Mutational analysis of a nanobody against a PH domain-containing protein

The target was a PH domain-containing protein from Intramacronucleata.

Target sequence, possibly a single domain of the protein: MIMKEGWIFKRSRYLQQWKKRYAVLTKDHLLTFREKGTYINPTEAIKMDVCSTVKSSDDEINKEFSFKLDIAGTTFFFYAESYEEKEGWIGALGRSMIKPSIMIDEAFDNEYM

Starting nanobody (VHH), numbered sequentially rather than by an antibody scheme: QVQLQESGGGLVQAGGSLRLSCAASGSTSGINAMGWYRQAPGKEREQVAGILDQVIAIYADSVKGRFTISRDNDTVYLQMNSLKPEDTAVYYCAASRGATFTLNMPWDYWGQGTQVTVSS

All structures of target and binder were computed models, and the binding outcomes drawn from them were predictions rather than measurements.

1. N32K+T100N+F101E greatly reduced predicted binding relative to the starting nanobody, which remained the working design. Originally, N32 in CDR1 lay against target K47, while in CDR3, T100 rested on target I46 and F76, and F101 shared a backbone hydrogen bond with target A45. The mutant could not be placed reliably. Repulsion between lysines or a poorer nonpolar fit may have contributed, but the mutations were not separated.

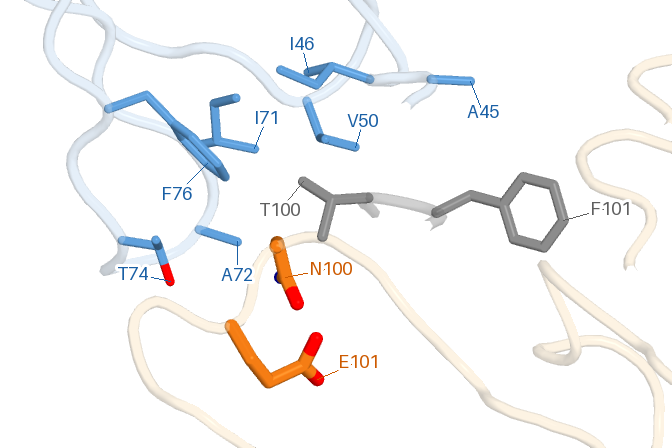
T100N+F101E overlaid on the earlier pose near target A45, I46 and F76, with old side chains gray, new ones orange and target residues blue. Dashes in these pictures mark polar contacts in a single prediction; a bond that most other predictions lack is treated as absent in the text.

2. I58G, in CDR2, was predicted to destabilize the complex and was discarded. Isoleucine had sat against the ring of P42 in a target loop, whereas glycine only grazed target N41. Removing the side chain probably cost a useful hydrophobic contact.

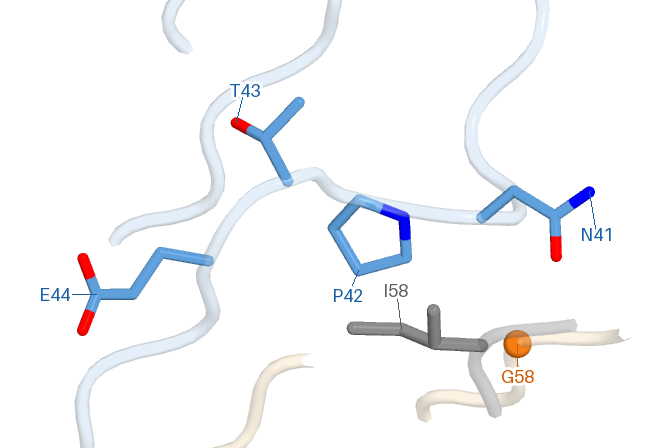
I58G beside target N41 and P42.

3. Predicted affinity was much lower with N32S+D53E. Binder D53 had contacted target H29 and K47, forming a hydrogen bond with the first and a salt bridge with the second, which binder N32 also touched. No dependable binding orientation emerged for the mutant. Glutamate kept the charge, so its extra length may have fitted poorly, although N32S could also have been responsible.

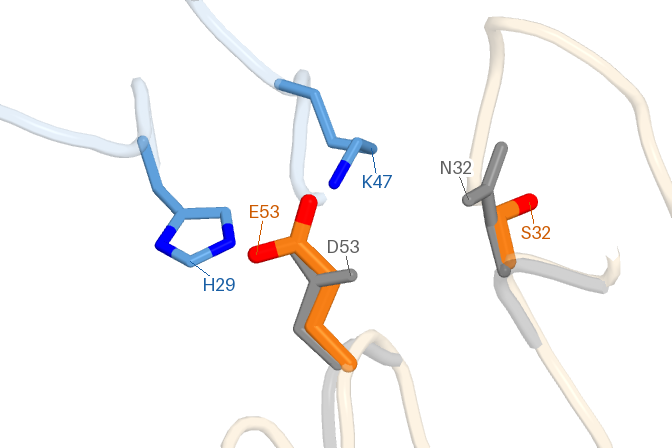
N32S+D53E overlaid on the earlier pose near target H29 and K47.

4. D53E+A99F was also predicted to destabilize the complex severely. The backbone of binder A99 had been hydrogen-bonded to that of target K47, so both mutations affected partners of this lysine, and the new contacts were uncertain. The recurrence of D53E cast suspicion on it, but crowding by phenylalanine was also plausible.

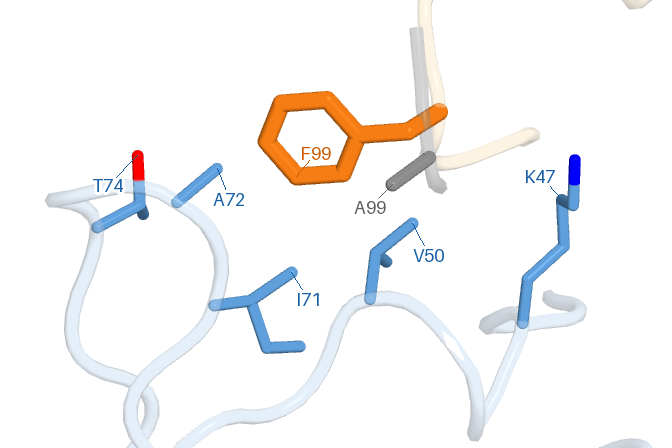
A99F near target K47, V50 and I71.

5. F101L improved predicted binding and entered the working design. Leucine preserved the backbone hydrogen bond to target A45 but lacked the packing that phenylalanine had made there. The contacts did not explain the gain, though they suggested that this target strand needed a backbone partner more than an aromatic ring.

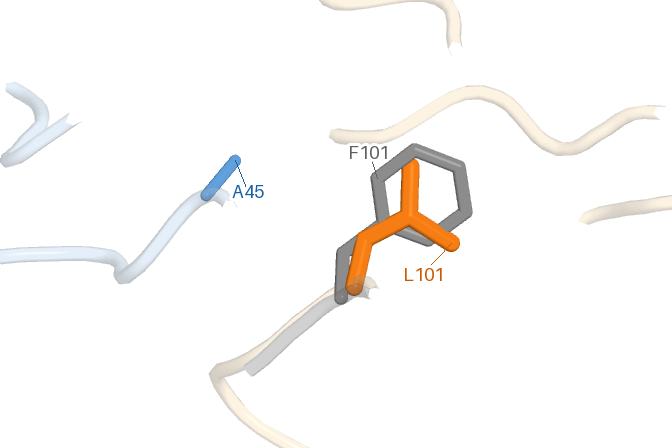
F101L beside target A45.

6. With T102N, predicted binding was essentially unchanged, and threonine was retained. A hydrogen bond to the backbone of target T43 gave way to one with target E44, against which both side chains rested. The exchange appeared roughly even.

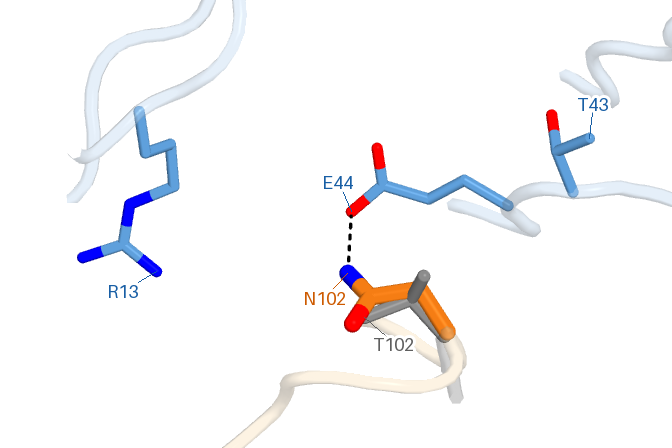
T102N near target R13, T43 and E44.

7. Y59Q made little difference to predicted affinity and was not adopted. Both residues reached target N41 through a hydrogen bond from the binder's backbone, which probably explained why the side chain could be replaced.

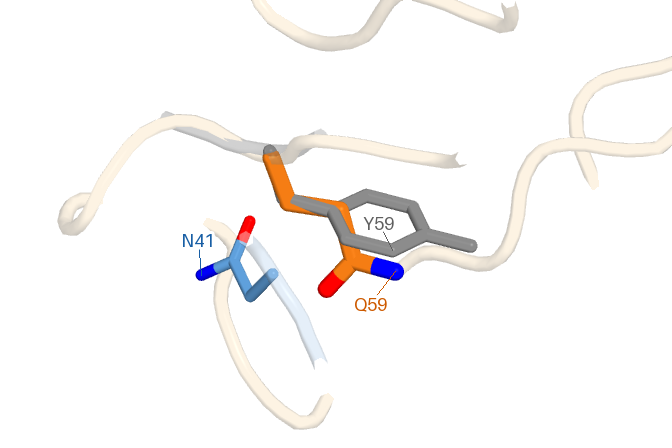
Y59Q beside target N41.

8. A57T+A99W+L101Y sharply lowered predicted affinity. Binder A57 had only brushed target N41 and P42, whereas A99 and L101 had paired with the backbone of target K47 and A45. The mutant had no trustworthy placement. The large aromatic side chains may have obstructed the close approach that backbone pairing requires, though an effect of A57T could not be excluded.

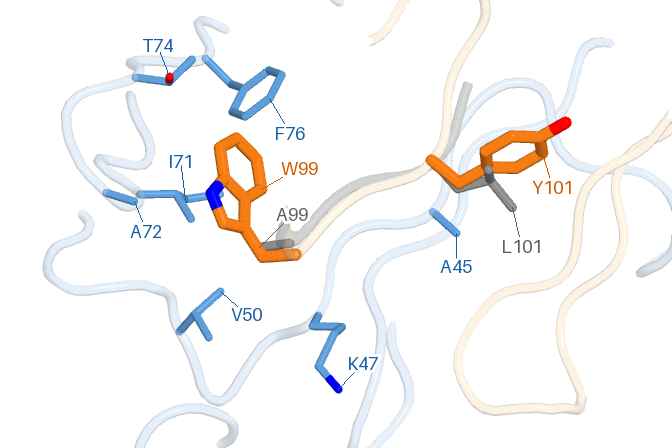
A99W+L101Y near target A45, K47, V50, I71 and F76.

9. Y59Q+A99G was predicted to stabilize the complex, and both mutations were carried forward. The backbone hydrogen bonds from position 59 to target N41 and from position 99 to target K47 persisted. Because Y59Q alone had been neutral, the gain pointed to A99G, at least alongside Q59. Glycine, small and flexible, may have let CDR3 settle more easily against the target strand.

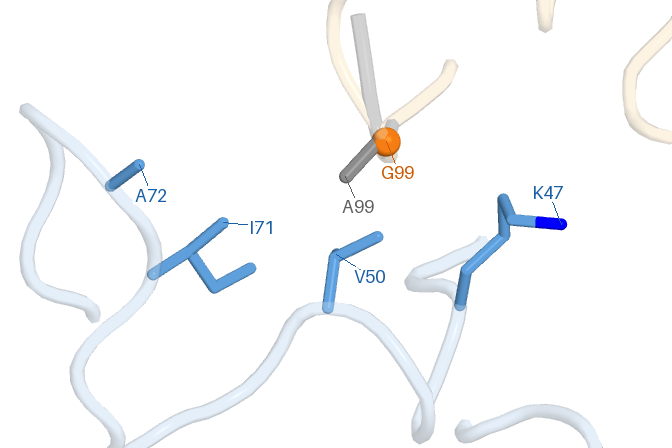
A99G near target K47, V50 and I71.

10. Predicted binding fell steeply with I58K+G99I+P106K, despite several new contacts. Binder K58 replaced packing against target P42 with a hydrogen bond to its backbone. I99 kept its backbone bond and pressed against target K47, V50 and I71, while K106 lost proline's faint contact with target Y14. Elsewhere, binder N32 gained a hydrogen bond to target K47 and binder L52 met target H29, but binder I56 left target A45. The additions perhaps reflected a shifted interface rather than a better fit.

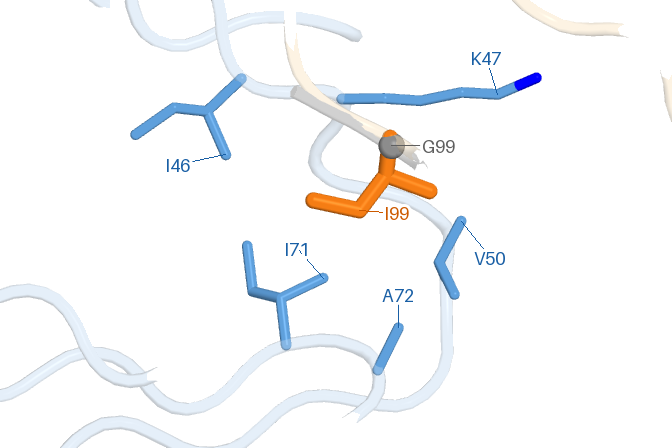
G99I near target K47, V50 and I71.

11. Q54N left predicted binding about the same and was set aside. Neither amide side chain made a consistent contact with the target, in keeping with a CDR2 position outside the interface.

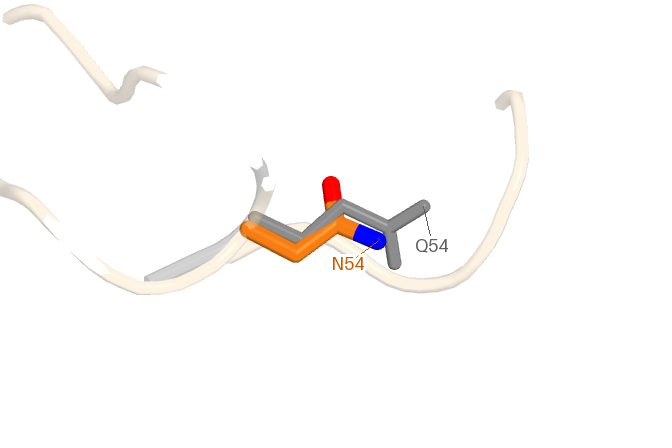
Q54N, with no target residue near enough to be drawn.

12. The reversion L101F gave much lower predicted affinity, so leucine stayed. Both residues made the backbone hydrogen bond to target A45, leaving the size of the loss unexplained. The preference for leucine nevertheless agreed with design 5.

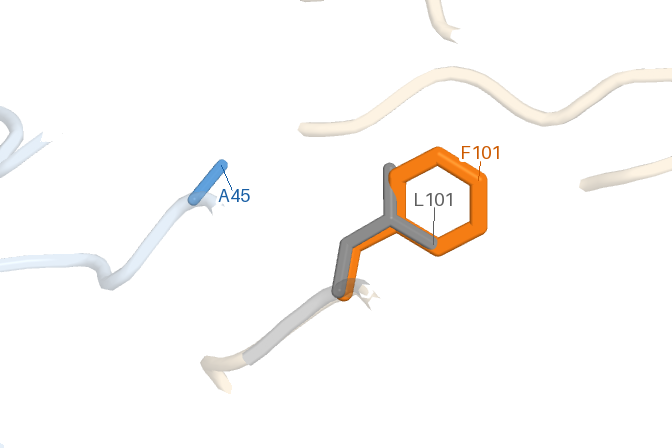
L101F beside target A45.

13. L52Y+I56L+L103G was predicted to destabilize the complex markedly. Binder L52 had lain against target A45 and K47, and I56 had covered target H29, L31, P42 and A45, while L103 had scarcely reached target T43. The mutant's position could not be established. Reshaping the aliphatic surface of CDR2 may have spoiled its fit, or glycine may have loosened CDR3.

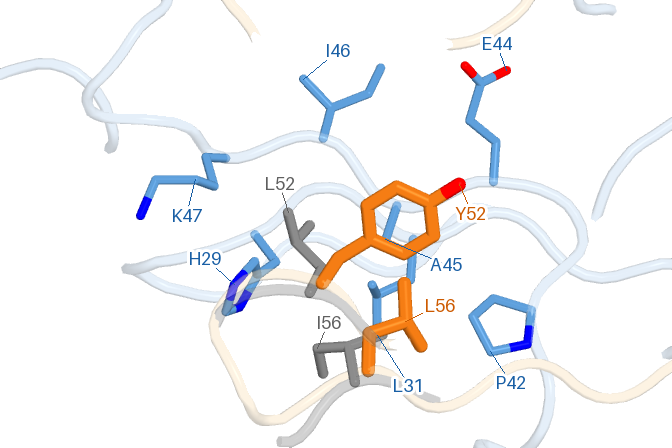
L52Y+I56L overlaid on the earlier pose near target H29, L31, P42, A45 and K47.

14. I58N greatly reduced predicted binding. In place of packing against target P42, the new residue made hydrogen bonds from its backbone to target N41 and to the backbone of P42. Binder I56 meanwhile lost contact with target H29 and A45, and binder T102 lost its bond to target T43. Isoleucine thus seemed to help seat the wider interface in a way that these polar contacts could not.

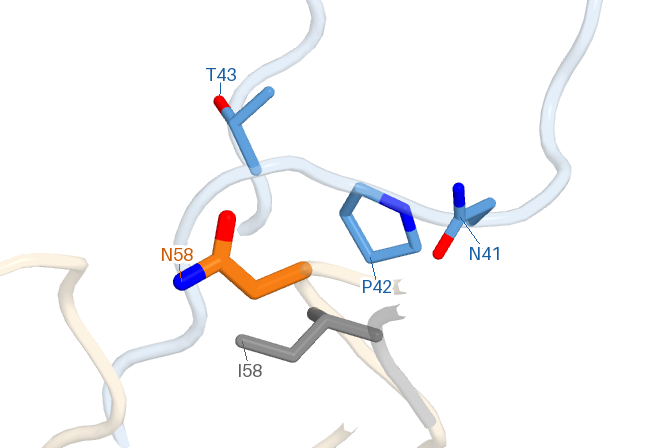
I58N near target N41, P42 and T43.

15. L52I+Q59S had no appreciable effect on predicted affinity, and neither mutation was kept. Binder I52 still touched target K47, and S59 maintained the backbone bond to target N41. Positions 52 and 56 both lost contact with target A45, suggesting that this packing was dispensable here.

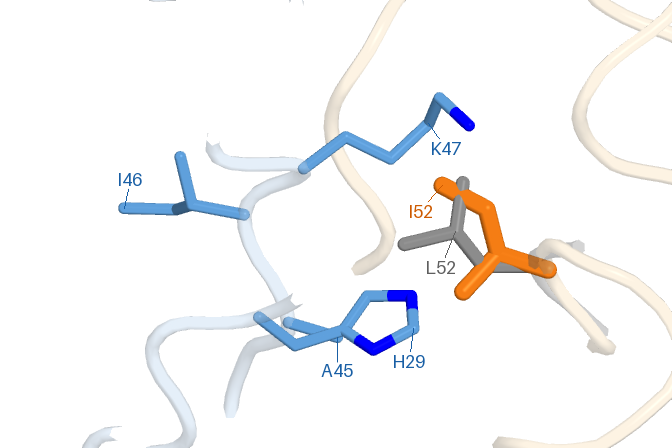
L52I near target H29, A45 and K47.

16. Predicted affinity was higher with Q54N+T102N+W107Y, which became the working design. Binder N102 again exchanged the bond to the backbone of target T43 for one to E44, while positions 54 and 107 had no persistent target contact before or after. Q54N and T102N had each been neutral alone, the latter in an earlier background. The gain could therefore have come from W107Y or from the combination, and the contacts did not settle which.

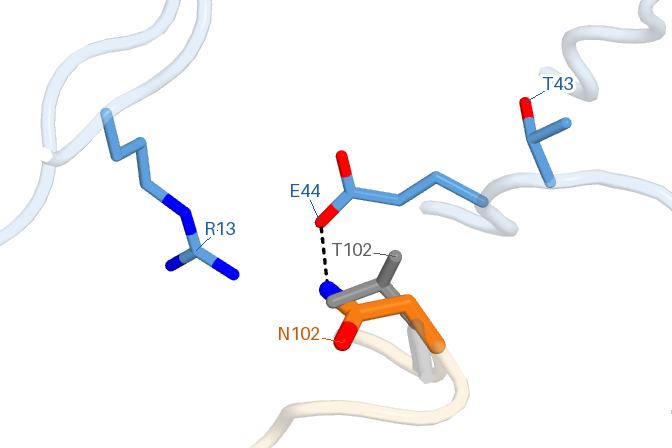
T102N near target R13, T43 and E44.

17. I58H was predicted to destabilize the complex substantially and was rejected. Histidine leaned on target N41 instead of P42, and binder I56 lost contact with target A45. Like glycine and asparagine, the polar ring apparently could not reproduce isoleucine's hydrophobic fit against the proline.

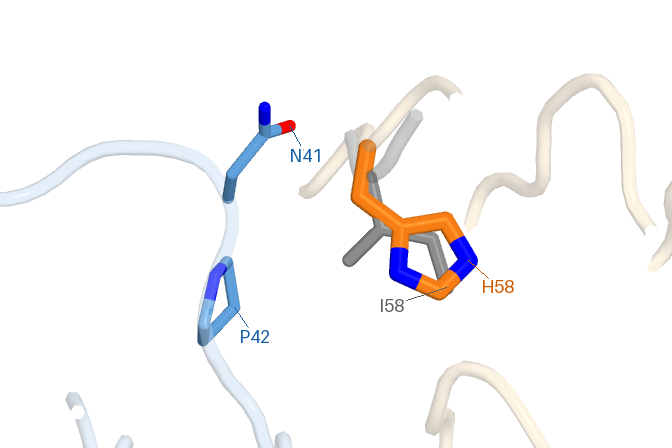
I58H beside target N41 and P42.

Design 16 was the best overall, carrying Q54N+Y59Q+A99G+F101L+T102N+W107Y. Its predicted binding was greatly improved over the starting nanobody, and its interface was modeled with confidence.

Final sequence: QVQLQESGGGLVQAGGSLRLSCAASGSTSGINAMGWYRQAPGKEREQVAGILDNVIAIQADSVKGRFTISRDNDTVYLQMNSLKPEDTAVYYCAASRGGTLNLNMPYDYWGQGTQVTVSS

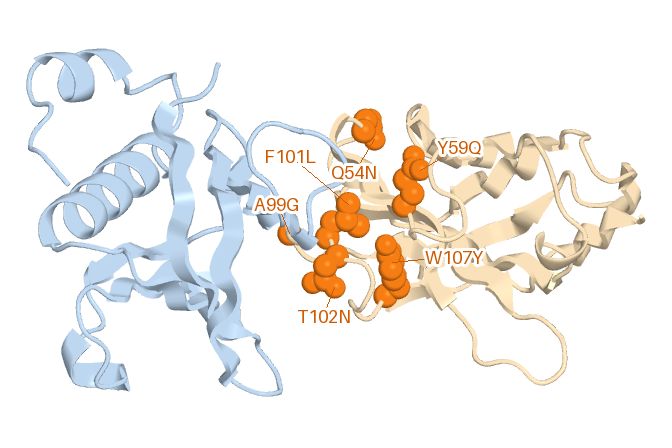
The final complex, with the target pale blue, the binder pale orange and side chains that differed from the start as orange spheres.

Taken together, the predictions favored a binder whose CDR3 backbone paired with the target strand at A45 and K47. Glycine suited binder position 99, and leucine was preferred to phenylalanine at 101. Between them, T100 rested on target I46 and F76, while either threonine or asparagine at 102 supplied a neighboring hydrogen bond. In CDR2, the favored designs had aliphatic side chains at 52, 56 and 58 facing the target surface around L31, P42 and A45, with the clearest evidence for isoleucine at 58. They also kept binder D53 against target H29 and K47, and binder N32 against K47, although neither was mutated alone. Position 59 bonded through its backbone and tolerated tyrosine, glutamine or serine.

The predictions argued against glycine or polar residues at binder position 58 and, less certainly because the mutations came in combinations, against bulky residues at 99 and glutamate at 53. Extra hydrogen bonds did not rescue predicted binding when the hydrophobic contact with target P42 was lost.